# Recognition of a NIPSNAP domain by an antibody Fv

A glutamate on one helix of this bacterial NIPSNAP domain-containing protein lay cradled by the backbone of an antibody loop. Around it, the binding site spread over neighbouring helices and a stretch of strand. All structures and binding changes described here came from computation, with none measured at the bench.

Target sequence: MTRLVEIRTYRLKPGVAEAFHHAVHTVAVPMLKSRNMDVVAYGHSDHEEATYYLIRSYASRAALEAEQDAFYGSSEWKNGPRAELVDRIETYMNTLIWLSEDAIISMRELNKA

Starting Fv: VH: EVQLVESGGVLVKPGGSLKLSCAASGFSLSQSRMSWVRQTPEKRLEWVATIGHLGILKYYTDDVKGRFTVSRDNARNNLFLQMSHLRSEDTGIYYCSRIDLYDALDFWGRGTTLTVSS VL: DIQMTQSPTSLSVSVGETVTITCRISENIYNDLAWYQQKEGKSPQLLVYAASKLADGVPSRFSGSGSGTQYSLKINSLQSEDFGNYYCQHMSYGPITFGGGTKVEIK

Predicted starting complex, target first:
Amino acid sequence: MTRLVEIRTYRLKPGVAEAFHHAVHTVAVPMLKSRNMDVVAYGHSDHEEATYYLIRSYASRAALEAEQDAFYGSSEWKNGPRAELVDRIETYMNTLIWLSEDAIISMRELNKA
Amino acid sequence: EVQLVESGGVLVKPGGSLKLSCAASGFSLSQSRMSWVRQTPEKRLEWVATIGHLGILKYYTDDVKGRFTVSRDNARNNLFLQMSHLRSEDTGIYYCSRIDLYDALDFWGRGTTLTVSS
Amino acid sequence: DIQMTQSPTSLSVSVGETVTITCRISENIYNDLAWYQQKEGKSPQLLVYAASKLADGVPSRFSGSGSGTQYSLKINSLQSEDFGNYYCQHMSYGPITFGGGTKVEIK
């Protein structure tokens, strides 16, 4: 069985990676999980530049759009962490791939710590 | 160098159909939500339609529901507005625009003019 | 349904004057408001987003302010290239609402 995996990568403004991670880890990810969105993995990327990744999974392209539209349109997001996160982003890109459940399980193990 | 170029606007009789196109370059259309906005002869801006970045969720102003369909071809970086049962009130300049992470329209096309007249 | 009332509808002003345009919204929009400038014969351009943040390349004589249900766009020391139409805008999750516009003319 496969799921649609979104790999979102960010190039952040200089010097903000730790603050960005703190907001993602303590605010944004808990908020995403509270809406039953599947956060597979997230964290700093292994680059000299301030870069970051967020990996989420969805049942389909339709589920991805509906879940993201509901989350990013919510007052919780807009009045909560949006400015703190978005103001630190220079650019980002989403890559969408279909992965097996087993591959996704392996990705989750990378973020257990 | 973000560019949005609309095309397809012409003179059409009431009741007619028309498809507008918007060609995007300098960014990946598939990363952005997009919108169609029209400007009336009186210079008012009226929202027409919004489409999600994958082209599945679509929203329309009430006046155009059932008559207009927004769509996208992300592989070709194109956005479309299919219009039918056109009325004189649909006359205006049609812009495509990109929606940013603050829900602002950070880039607008040059516009294409639709005139609906006998 | 969000309703937006923009005022004034028009202004006739001289170069060097300060202009203020106001946008009132029927409910609290928590600073999710943008301002656009449209010069004659051109498409609209983003000036201000998130109520007070200047878009890239916008001169510092433009500023946005406000909160809750009332927001303003201010043009200090208006220049001849600043005349045109100005619009406020808010977006719910899908629907977009614009103010009625303000025409700024050089006296």
């Amino acid at each position: 069985m496969t799921r649609l995996v979104e790999i979102r990568t960010y190039r952040l403004k200089p010097g903000v990676a730790e603050a960005f991670h703190h907001a993602v880890h303590t605010v944004a990810v808990p908020m995403l999980k509270s809406r039953n969105m599947d956060v597979v993995a997230y964290g700093h990327s292994d680059h000299e530049e301030a870069t970051y990744y967020l990996i989420r999974s969805y049942a389909s392209r339709a589920a991805l759009e509906a879940e993201q539209d509901a989350f990013y349109g919510s007052s919780e997001w807009k009045n909560g962490p949006r400015a703190e996160l978005v103001d630190r982003i220079e650019t980002y890109m989403n890559t969408l791939i279909w992965l097996s459940e087993d591959a996704i399980i392996s990705m989750r193990e990378l973020n257990k710590a | 160098e973000v560019q949005l170029v609309e095309s397809g606007g012409v003179l059409v009789k009431p009741g007619g159909s028309l498809k507008l196109s918007c060609a995007a370059s300098g960014f990946s259309l598939s990363q952005s939500r997009m919108s169609w906005v029209r400007q009336t002869p009186e210079k008012r801006l009226e929202w027409v339609a919004t489409i999600g970045h994958l082209g599945i969720l679509k929203y329309y102003t009430d006046d155009v529901k059932g008559r207009f369909t927004v769509s996208r071809d992300n592989a070709r970086n194109n956005l479309f507005l299919q219009m039918s049962h056109l009325r004189s009130e649909d006359t205006g300049i049609y812009y495509c625009s990109r929606i940013d992470l603050y829900d602002a329209l950070d880039f607008w096309g040059r516009g294409t003019t639709l005139t609906v007249s006998s | 349904d969000i309703q937006m009332t923009q005022s004034p509808t028009s202004l006739s002003v001289s170069v060097g004057e300060t202009v203020t345009i106001t946008c009132r919204i029927s409910e609290n929009i928590y600073n999710d408001l943008a301002w656009y400038q449209q010069k004659e014969g051109k498409s609209p351009q983003l000036l201000v987003y998130a109520a007070s943040k200047l878009a890239d390349g916008v001169p510092s004589r433009f500023s946005g302010s406000g909160s809750g249900t009332q927001y303003s766009l201010k043009i200090n020391s208006l220049q001849s290239e600043d005349f045109g139409n100005y619009y406020c805008q808010h977006m719910s999750y899908g629907p977009i609402t614009f103010g009625g516009g303000t025409k700024v003319e050089i006296k």

Numbering runs sequentially along each chain. The glutamate, target E65, accepted hydrogen bonds from heavy-chain residues 54 to 57 in CDR-H2. CDR-H1 reached target N94, while CDR-H3 and the light chain met the region from target K78 to D87. Each design was built on and compared with the template, the best sequence up to that point.

## 1. Light-chain Y30F/D32R

The paired CDR-L1 replacements Y30F/D32R were predicted to be severely deleterious. Y30 had rested against target N79, and D32 had formed salt bridges with target K78 and R82. The altered Fv could not be placed reliably on the target. An arginine facing those basic residues may have been repelled, but the loss of the tyrosine hydroxyl was not tested separately.

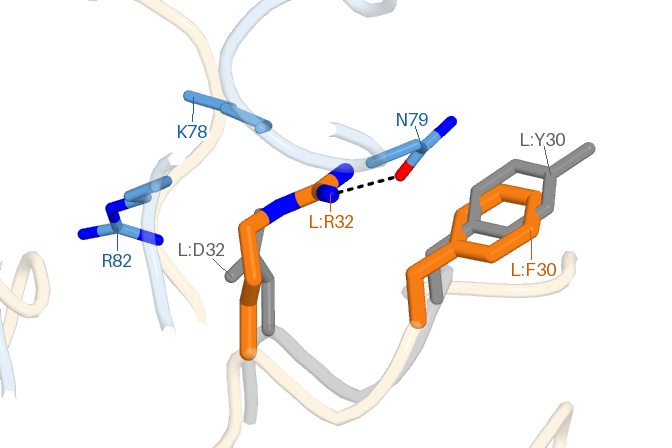
Light-chain Y30F/D32R near target K78, N79 and R82, with old side chains in gray, new ones in orange and target residues in blue. Only one of the repeated predictions is pictured each time, with dashes for its possible hydrogen bonds; the text goes by what most predictions agree on, which may be fewer bonds.

## 2. Heavy-chain G55F

With G55F in CDR-H2, the Fv was predicted to bind much more weakly. The glycine backbone had donated a hydrogen bond to target E65, whereas phenylalanine only grazed that residue. Glycine permits turns that are strained for other amino acids, so the replacement may have distorted the loop around the carboxylate.

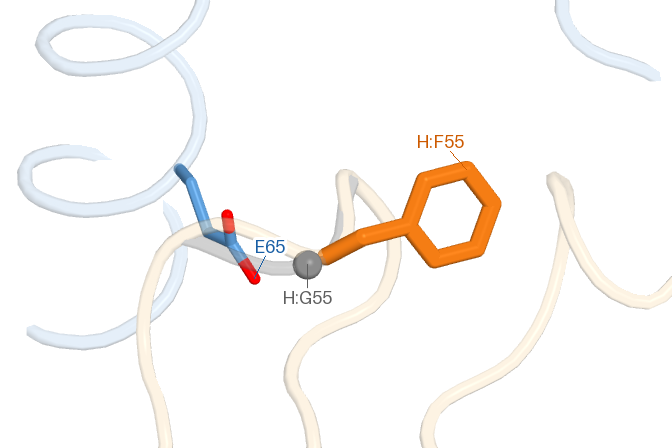
Heavy-chain G55F beside target E65.

## 3. Heavy-chain G55K

At the same position, G55K was predicted to be deleterious. The backbone hydrogen bond to target E65 survived, and lysine added no salt bridge, so the contacts did not explain the loss. Together with G55F, the result suggested that this turn needed the flexibility or small size of glycine.

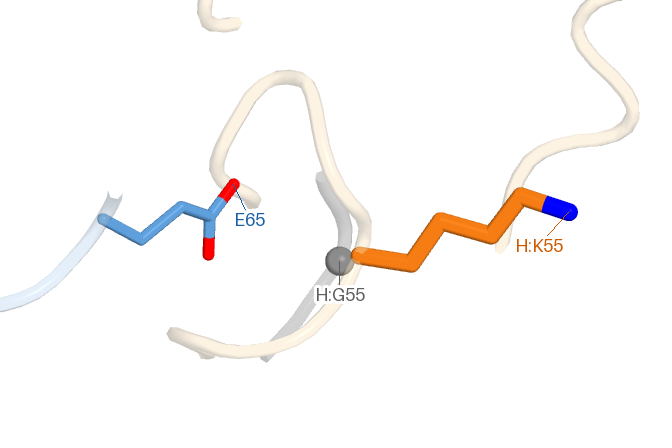
Heavy-chain G55K beside target E65.

## 4. Light-chain Y93K

The Fv carrying Y93K in CDR-L3 was predicted to bind more tightly, and it became the template. Tyrosine had lain against target G73, whereas lysine reached target D69 and formed a salt bridge. A flexible basic side chain plausibly suited this acidic part of the helix, although the bridge did not persist in later models and may not have been the whole reason.

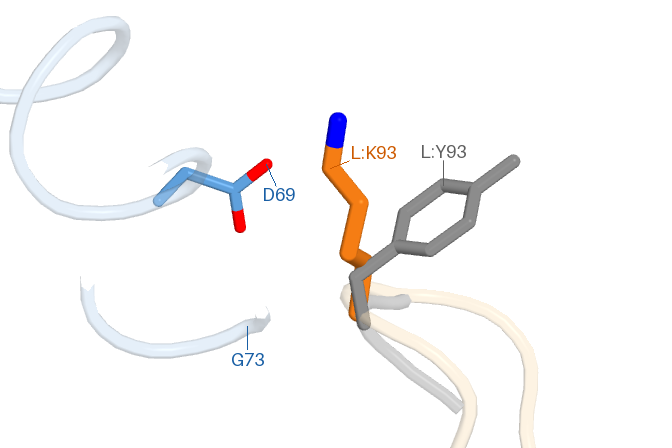
Light-chain Y93K with target D69 and G73.

## 5. Light-chain D32T

Replacement of the CDR-L1 aspartate alone, D32T, was predicted to be neutral, and the template stood. The salt bridges to target K78 and R82 gave way to a hydrogen bond with R82. Exposed ion pairs often contribute little once the cost of shedding water is paid, which could explain why a hydroxyl served as well.

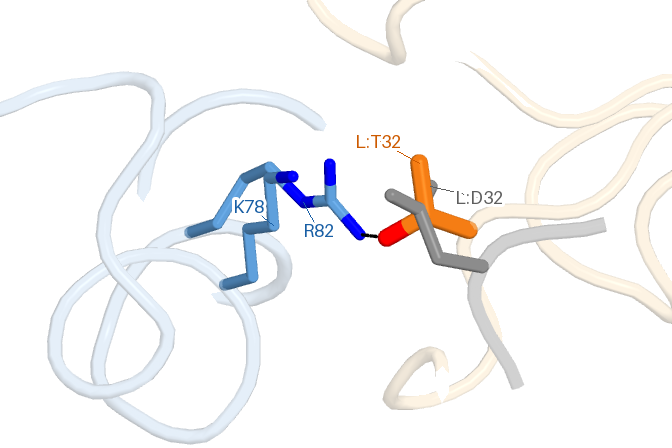
Light-chain D32T with target K78 and R82.

## 6. Heavy-chain H53T/Y102W

Combining H53T in CDR-H2 with Y102W in CDR-H3 was predicted to be beneficial, and both were carried forward. Histidine had only skirted target L64, E65 and Q68, while T53 made a backbone hydrogen bond to E65. Tryptophan gave up the tyrosine's hydrogen bond to target D87 but spread across R82, A83, V86 and D87. Heavy-chain D103 also gained a salt bridge with target R82. Broader burial by the indole was a plausible contributor, but the gain could not be assigned to either replacement.

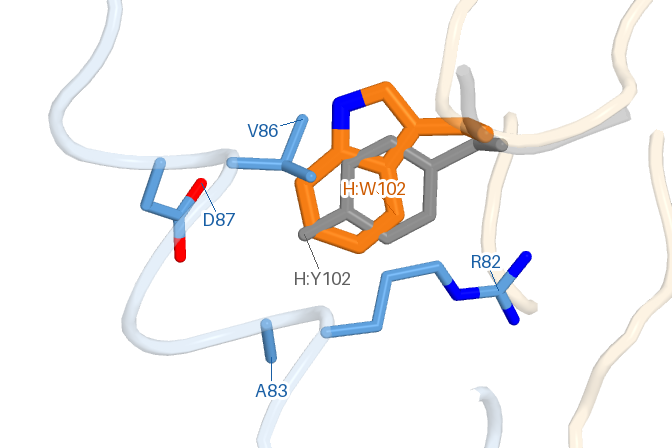
Heavy-chain Y102W with target R82, A83, V86 and D87.

## 7. Heavy-chain I56V

Shortening a CDR-H2 side chain with I56V left predicted binding essentially unchanged, and it was not retained. Valine kept the backbone hydrogen bond to target E65 and the contact with A62, but touched E65 in place of R61. Heavy-chain L54 gained contact with target L64, while heavy-chain T53 lost its bond to E65. These small shifts apparently balanced out.

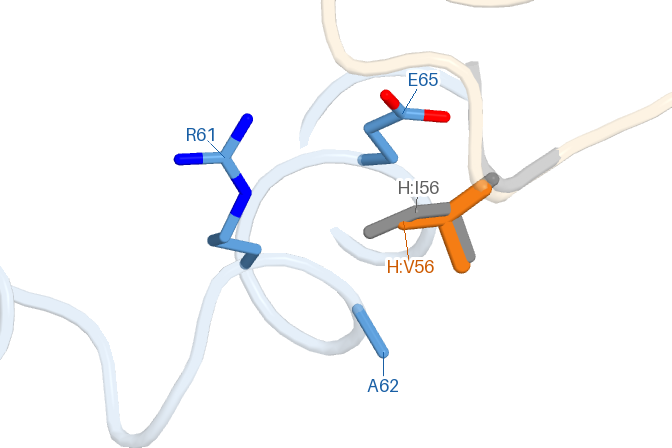
Heavy-chain I56V with target R61, A62 and E65.

## 8. Heavy-chain L101Y

Far weaker binding was predicted for L101Y in CDR-H3. Leucine had nestled against target V86 and Y92. Tyrosine kept those partners, reached target I89 and hydrogen-bonded to target R8, but heavy-chain Q31 lost a hydrogen bond to target N94. The longer side chain may have displaced the Fv from the strand, at a cost its new contacts did not repay.

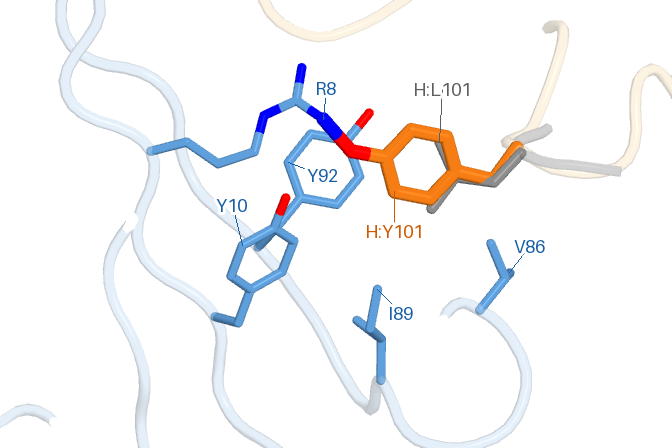
Heavy-chain L101Y among target R8, Y10, V86, I89 and Y92.

## 9. Light-chain D32S

D32S in CDR-L1 was predicted to be neutral, so aspartate stayed. Like threonine, serine exchanged the salt bridges to target K78 and R82 for a hydrogen bond to R82. A small polar side chain seemed sufficient here, making it unlikely that the loss of those bridges alone explained design 1.

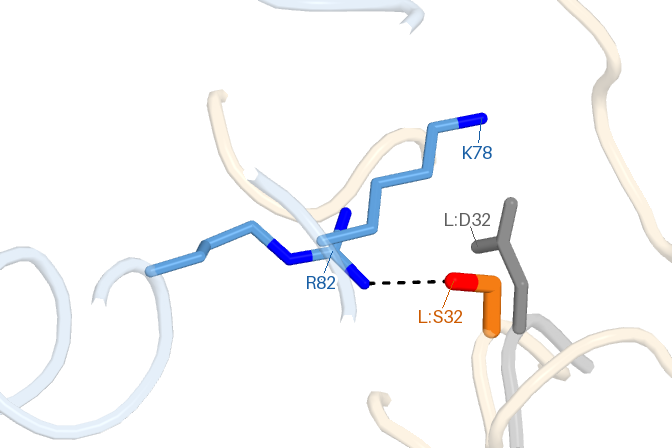
Light-chain D32S with target K78 and R82.

## 10. Heavy-chain G52S

The G52S design, altered in CDR-H2, was predicted to bind about as tightly as the template and was set aside. Glycine had hardly reached target E65. Serine hydrogen-bonded to it, as did heavy-chain T53, and heavy-chain I56 moved against it. However, heavy-chain G55 lost its bond to E65, and heavy-chain Y59 lost its packing against target D69. The interactions appeared to be redistributed without net gain.

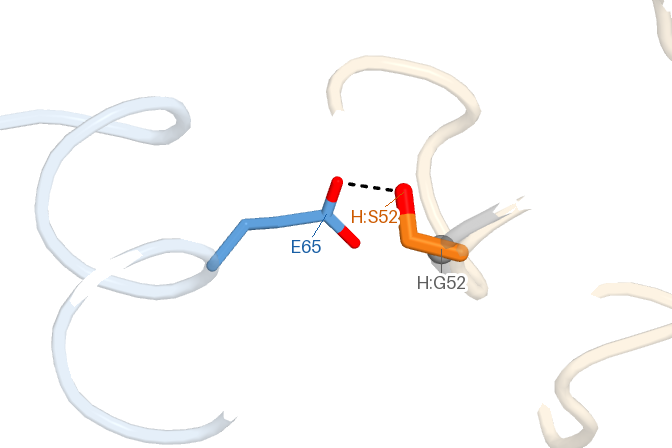
Heavy-chain G52S beside target E65.

## 11. Light-chain S92I

In CDR-L3, S92I had no appreciable predicted effect and was not kept. Serine and isoleucine both made only glancing contact with target K78, so the added hydrophobic group probably had little to bury itself against.

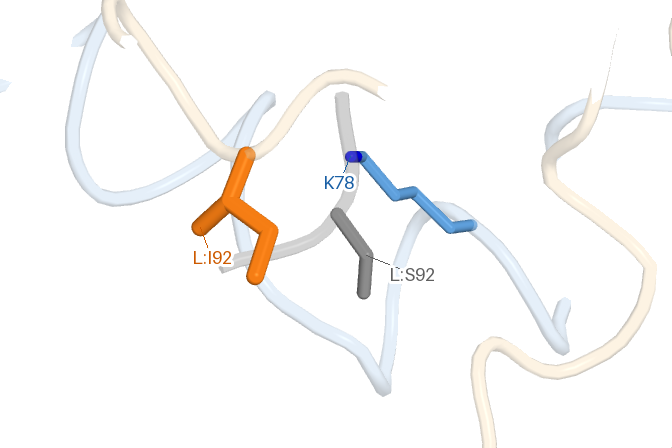
Light-chain S92I near target K78.

## 12. Heavy-chain S28L

The CDR-H1 replacement S28L was predicted to tighten binding, and this design became the template. Serine had made no lasting contact with the target, whereas leucine lay against M93 on the target strand. Methionine offers a pliable nonpolar surface, and covering it probably extended the interface without disturbing existing contacts.

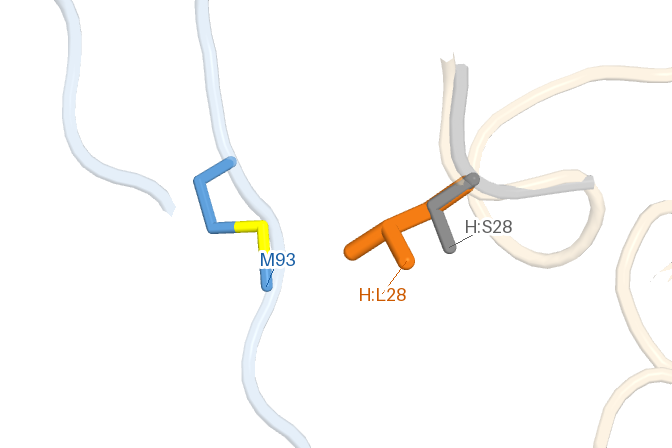
Heavy-chain S28L beside target M93.

## 13. Heavy-chain G52R/Y59W

Together, G52R/Y59W in CDR-H2 were predicted to be neutral, and neither was adopted. Where glycine had scarcely touched target E65, arginine ran along E65, Q68 and D69 and formed a salt bridge with D69. Tryptophan stayed against target D69 but lost the tyrosine's hydrogen bond to it. The gain and loss may have cancelled, though neither replacement was tested alone.

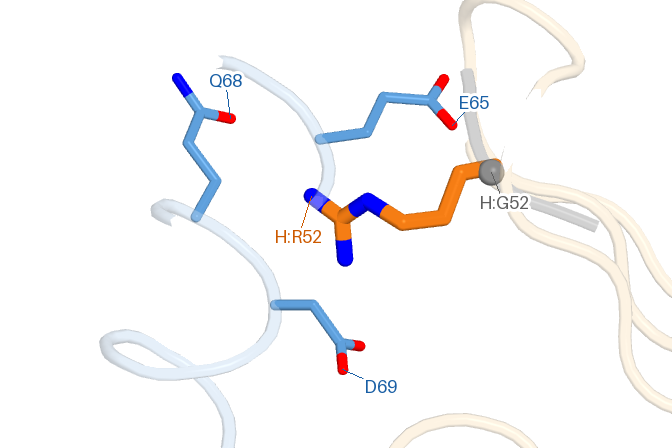
Heavy-chain G52R with target E65, Q68 and D69.

## 14. Light-chain K93H

Predicted binding held steady with K93H in CDR-L3, and lysine remained. In the current template, lysine touched target G73 without bridging to D69. Histidine contacted both, while heavy-chain Q31 lost a backbone hydrogen bond to target Y92. Since histidine is mostly uncharged at neutral pH, the advantage over the original tyrosine probably did not require a full positive charge.

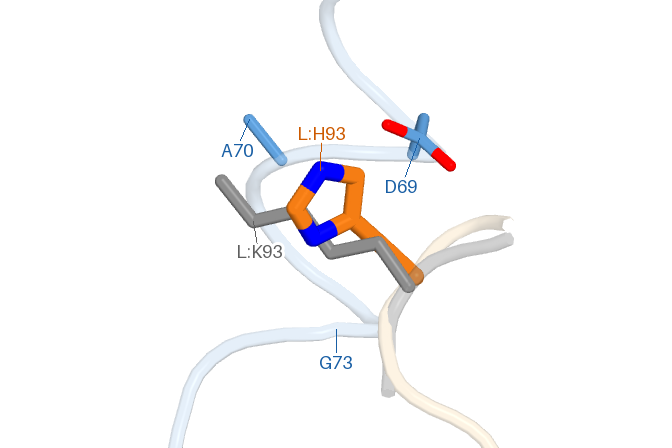
Light-chain K93H with target D69, A70 and G73.

## 15. Heavy-chain I56V and light-chain S92N

The combination I56V/S92N, in heavy-chain CDR-H2 and light-chain CDR-L3 respectively, was predicted to be neutral and left the template unchanged. Valine preserved the contacts with target R61, A62 and E65, including the backbone hydrogen bond, and heavy-chain L54 again reached target L64. Asparagine, like serine, only brushed target K78. Both positions again appeared tolerant.

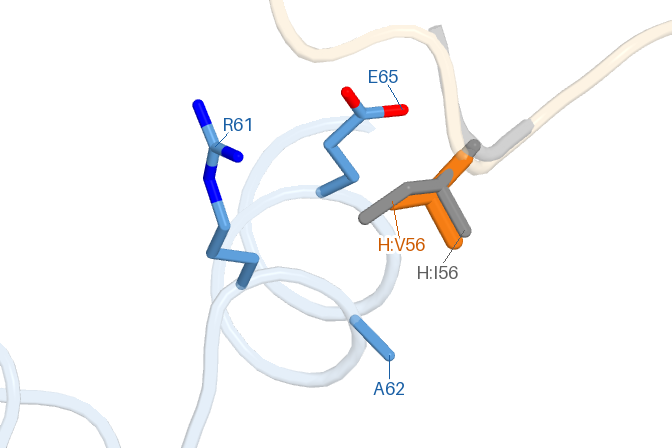
Heavy-chain I56V with target R61, A62 and E65.

## 16. Heavy-chain I56L

With I56L in CDR-H2, the Fv was predicted to bind neither more tightly nor more weakly, and isoleucine was kept. Leucine no longer leaned against target E65, but retained the backbone hydrogen bond to it and the contacts with R61 and A62. The exact shape of the aliphatic side chain seemed to matter little.

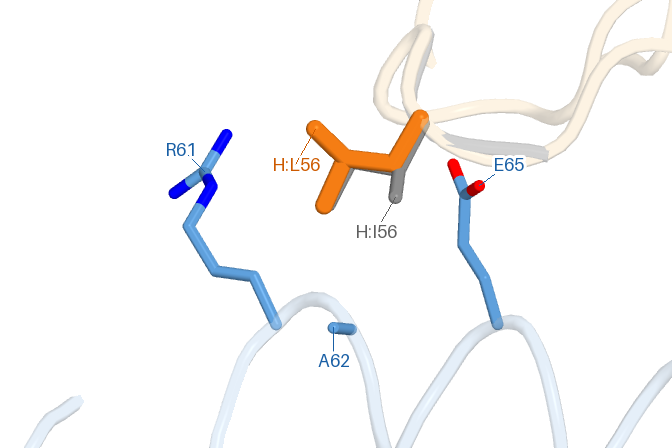
Heavy-chain I56L with target R61, A62 and E65.

## What the target favored

The best overall was design 12, which carried heavy-chain S28L/H53T/Y102W and light-chain Y93K. It was predicted to bind much more tightly than the starting Fv, and its interface was modelled with confidence.

Final Fv: VH: EVQLVESGGVLVKPGGSLKLSCAASGFLLSQSRMSWVRQTPEKRLEWVATIGTLGILKYYTDDVKGRFTVSRDNARNNLFLQMSHLRSEDTGIYYCSRIDLWDALDFWGRGTTLTVSS VL: DIQMTQSPTSLSVSVGETVTITCRISENIYNDLAWYQQKEGKSPQLLVYAASKLADGVPSRFSGSGSGTQYSLKINSLQSEDFGNYYCQHMSKGPITFGGGTKVEIK

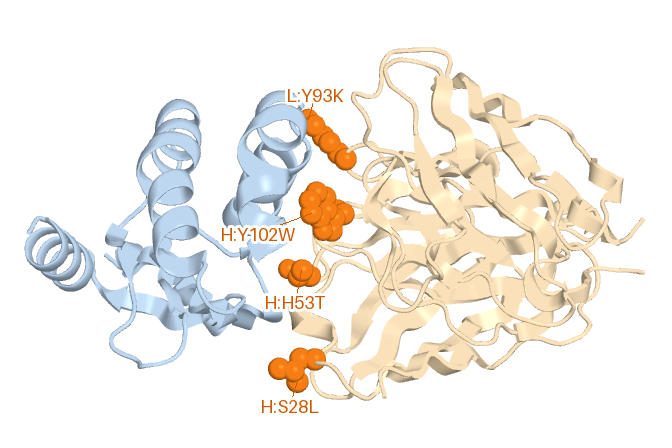
The final complex, with the target in pale blue, the binder in pale orange and side chains that differ from the start as orange spheres.

The predictions favored a CDR-H2 turn that offered backbone hydrogen bonds to target E65, with glycine at heavy-chain 55 and isoleucine, valine or leucine at 56. Nonpolar target surfaces were best matched by heavy-chain L28 against M93 and heavy-chain L101 against V86 and Y92. Heavy-chain W102 covered the target helix from R82 to D87, although its benefit was seen only together with H53T.

Among the polar contacts, heavy-chain Q31 held target N94 and heavy-chain Y59 held target D69. Heavy-chain D103 paired with target K78 and R82, and light-chain K53 with target D87. Light-chain 32 accepted aspartate, serine or threonine, while light-chain 93 did better with lysine or histidine than with tyrosine. Changes at heavy-chain 52 and light-chain 92 brought no predicted gain.

The predictions argued against large side chains at heavy-chain 55, tyrosine at heavy-chain 101, and the light-chain Y30F/D32R pair, which put a positive charge opposite the target's basic patch.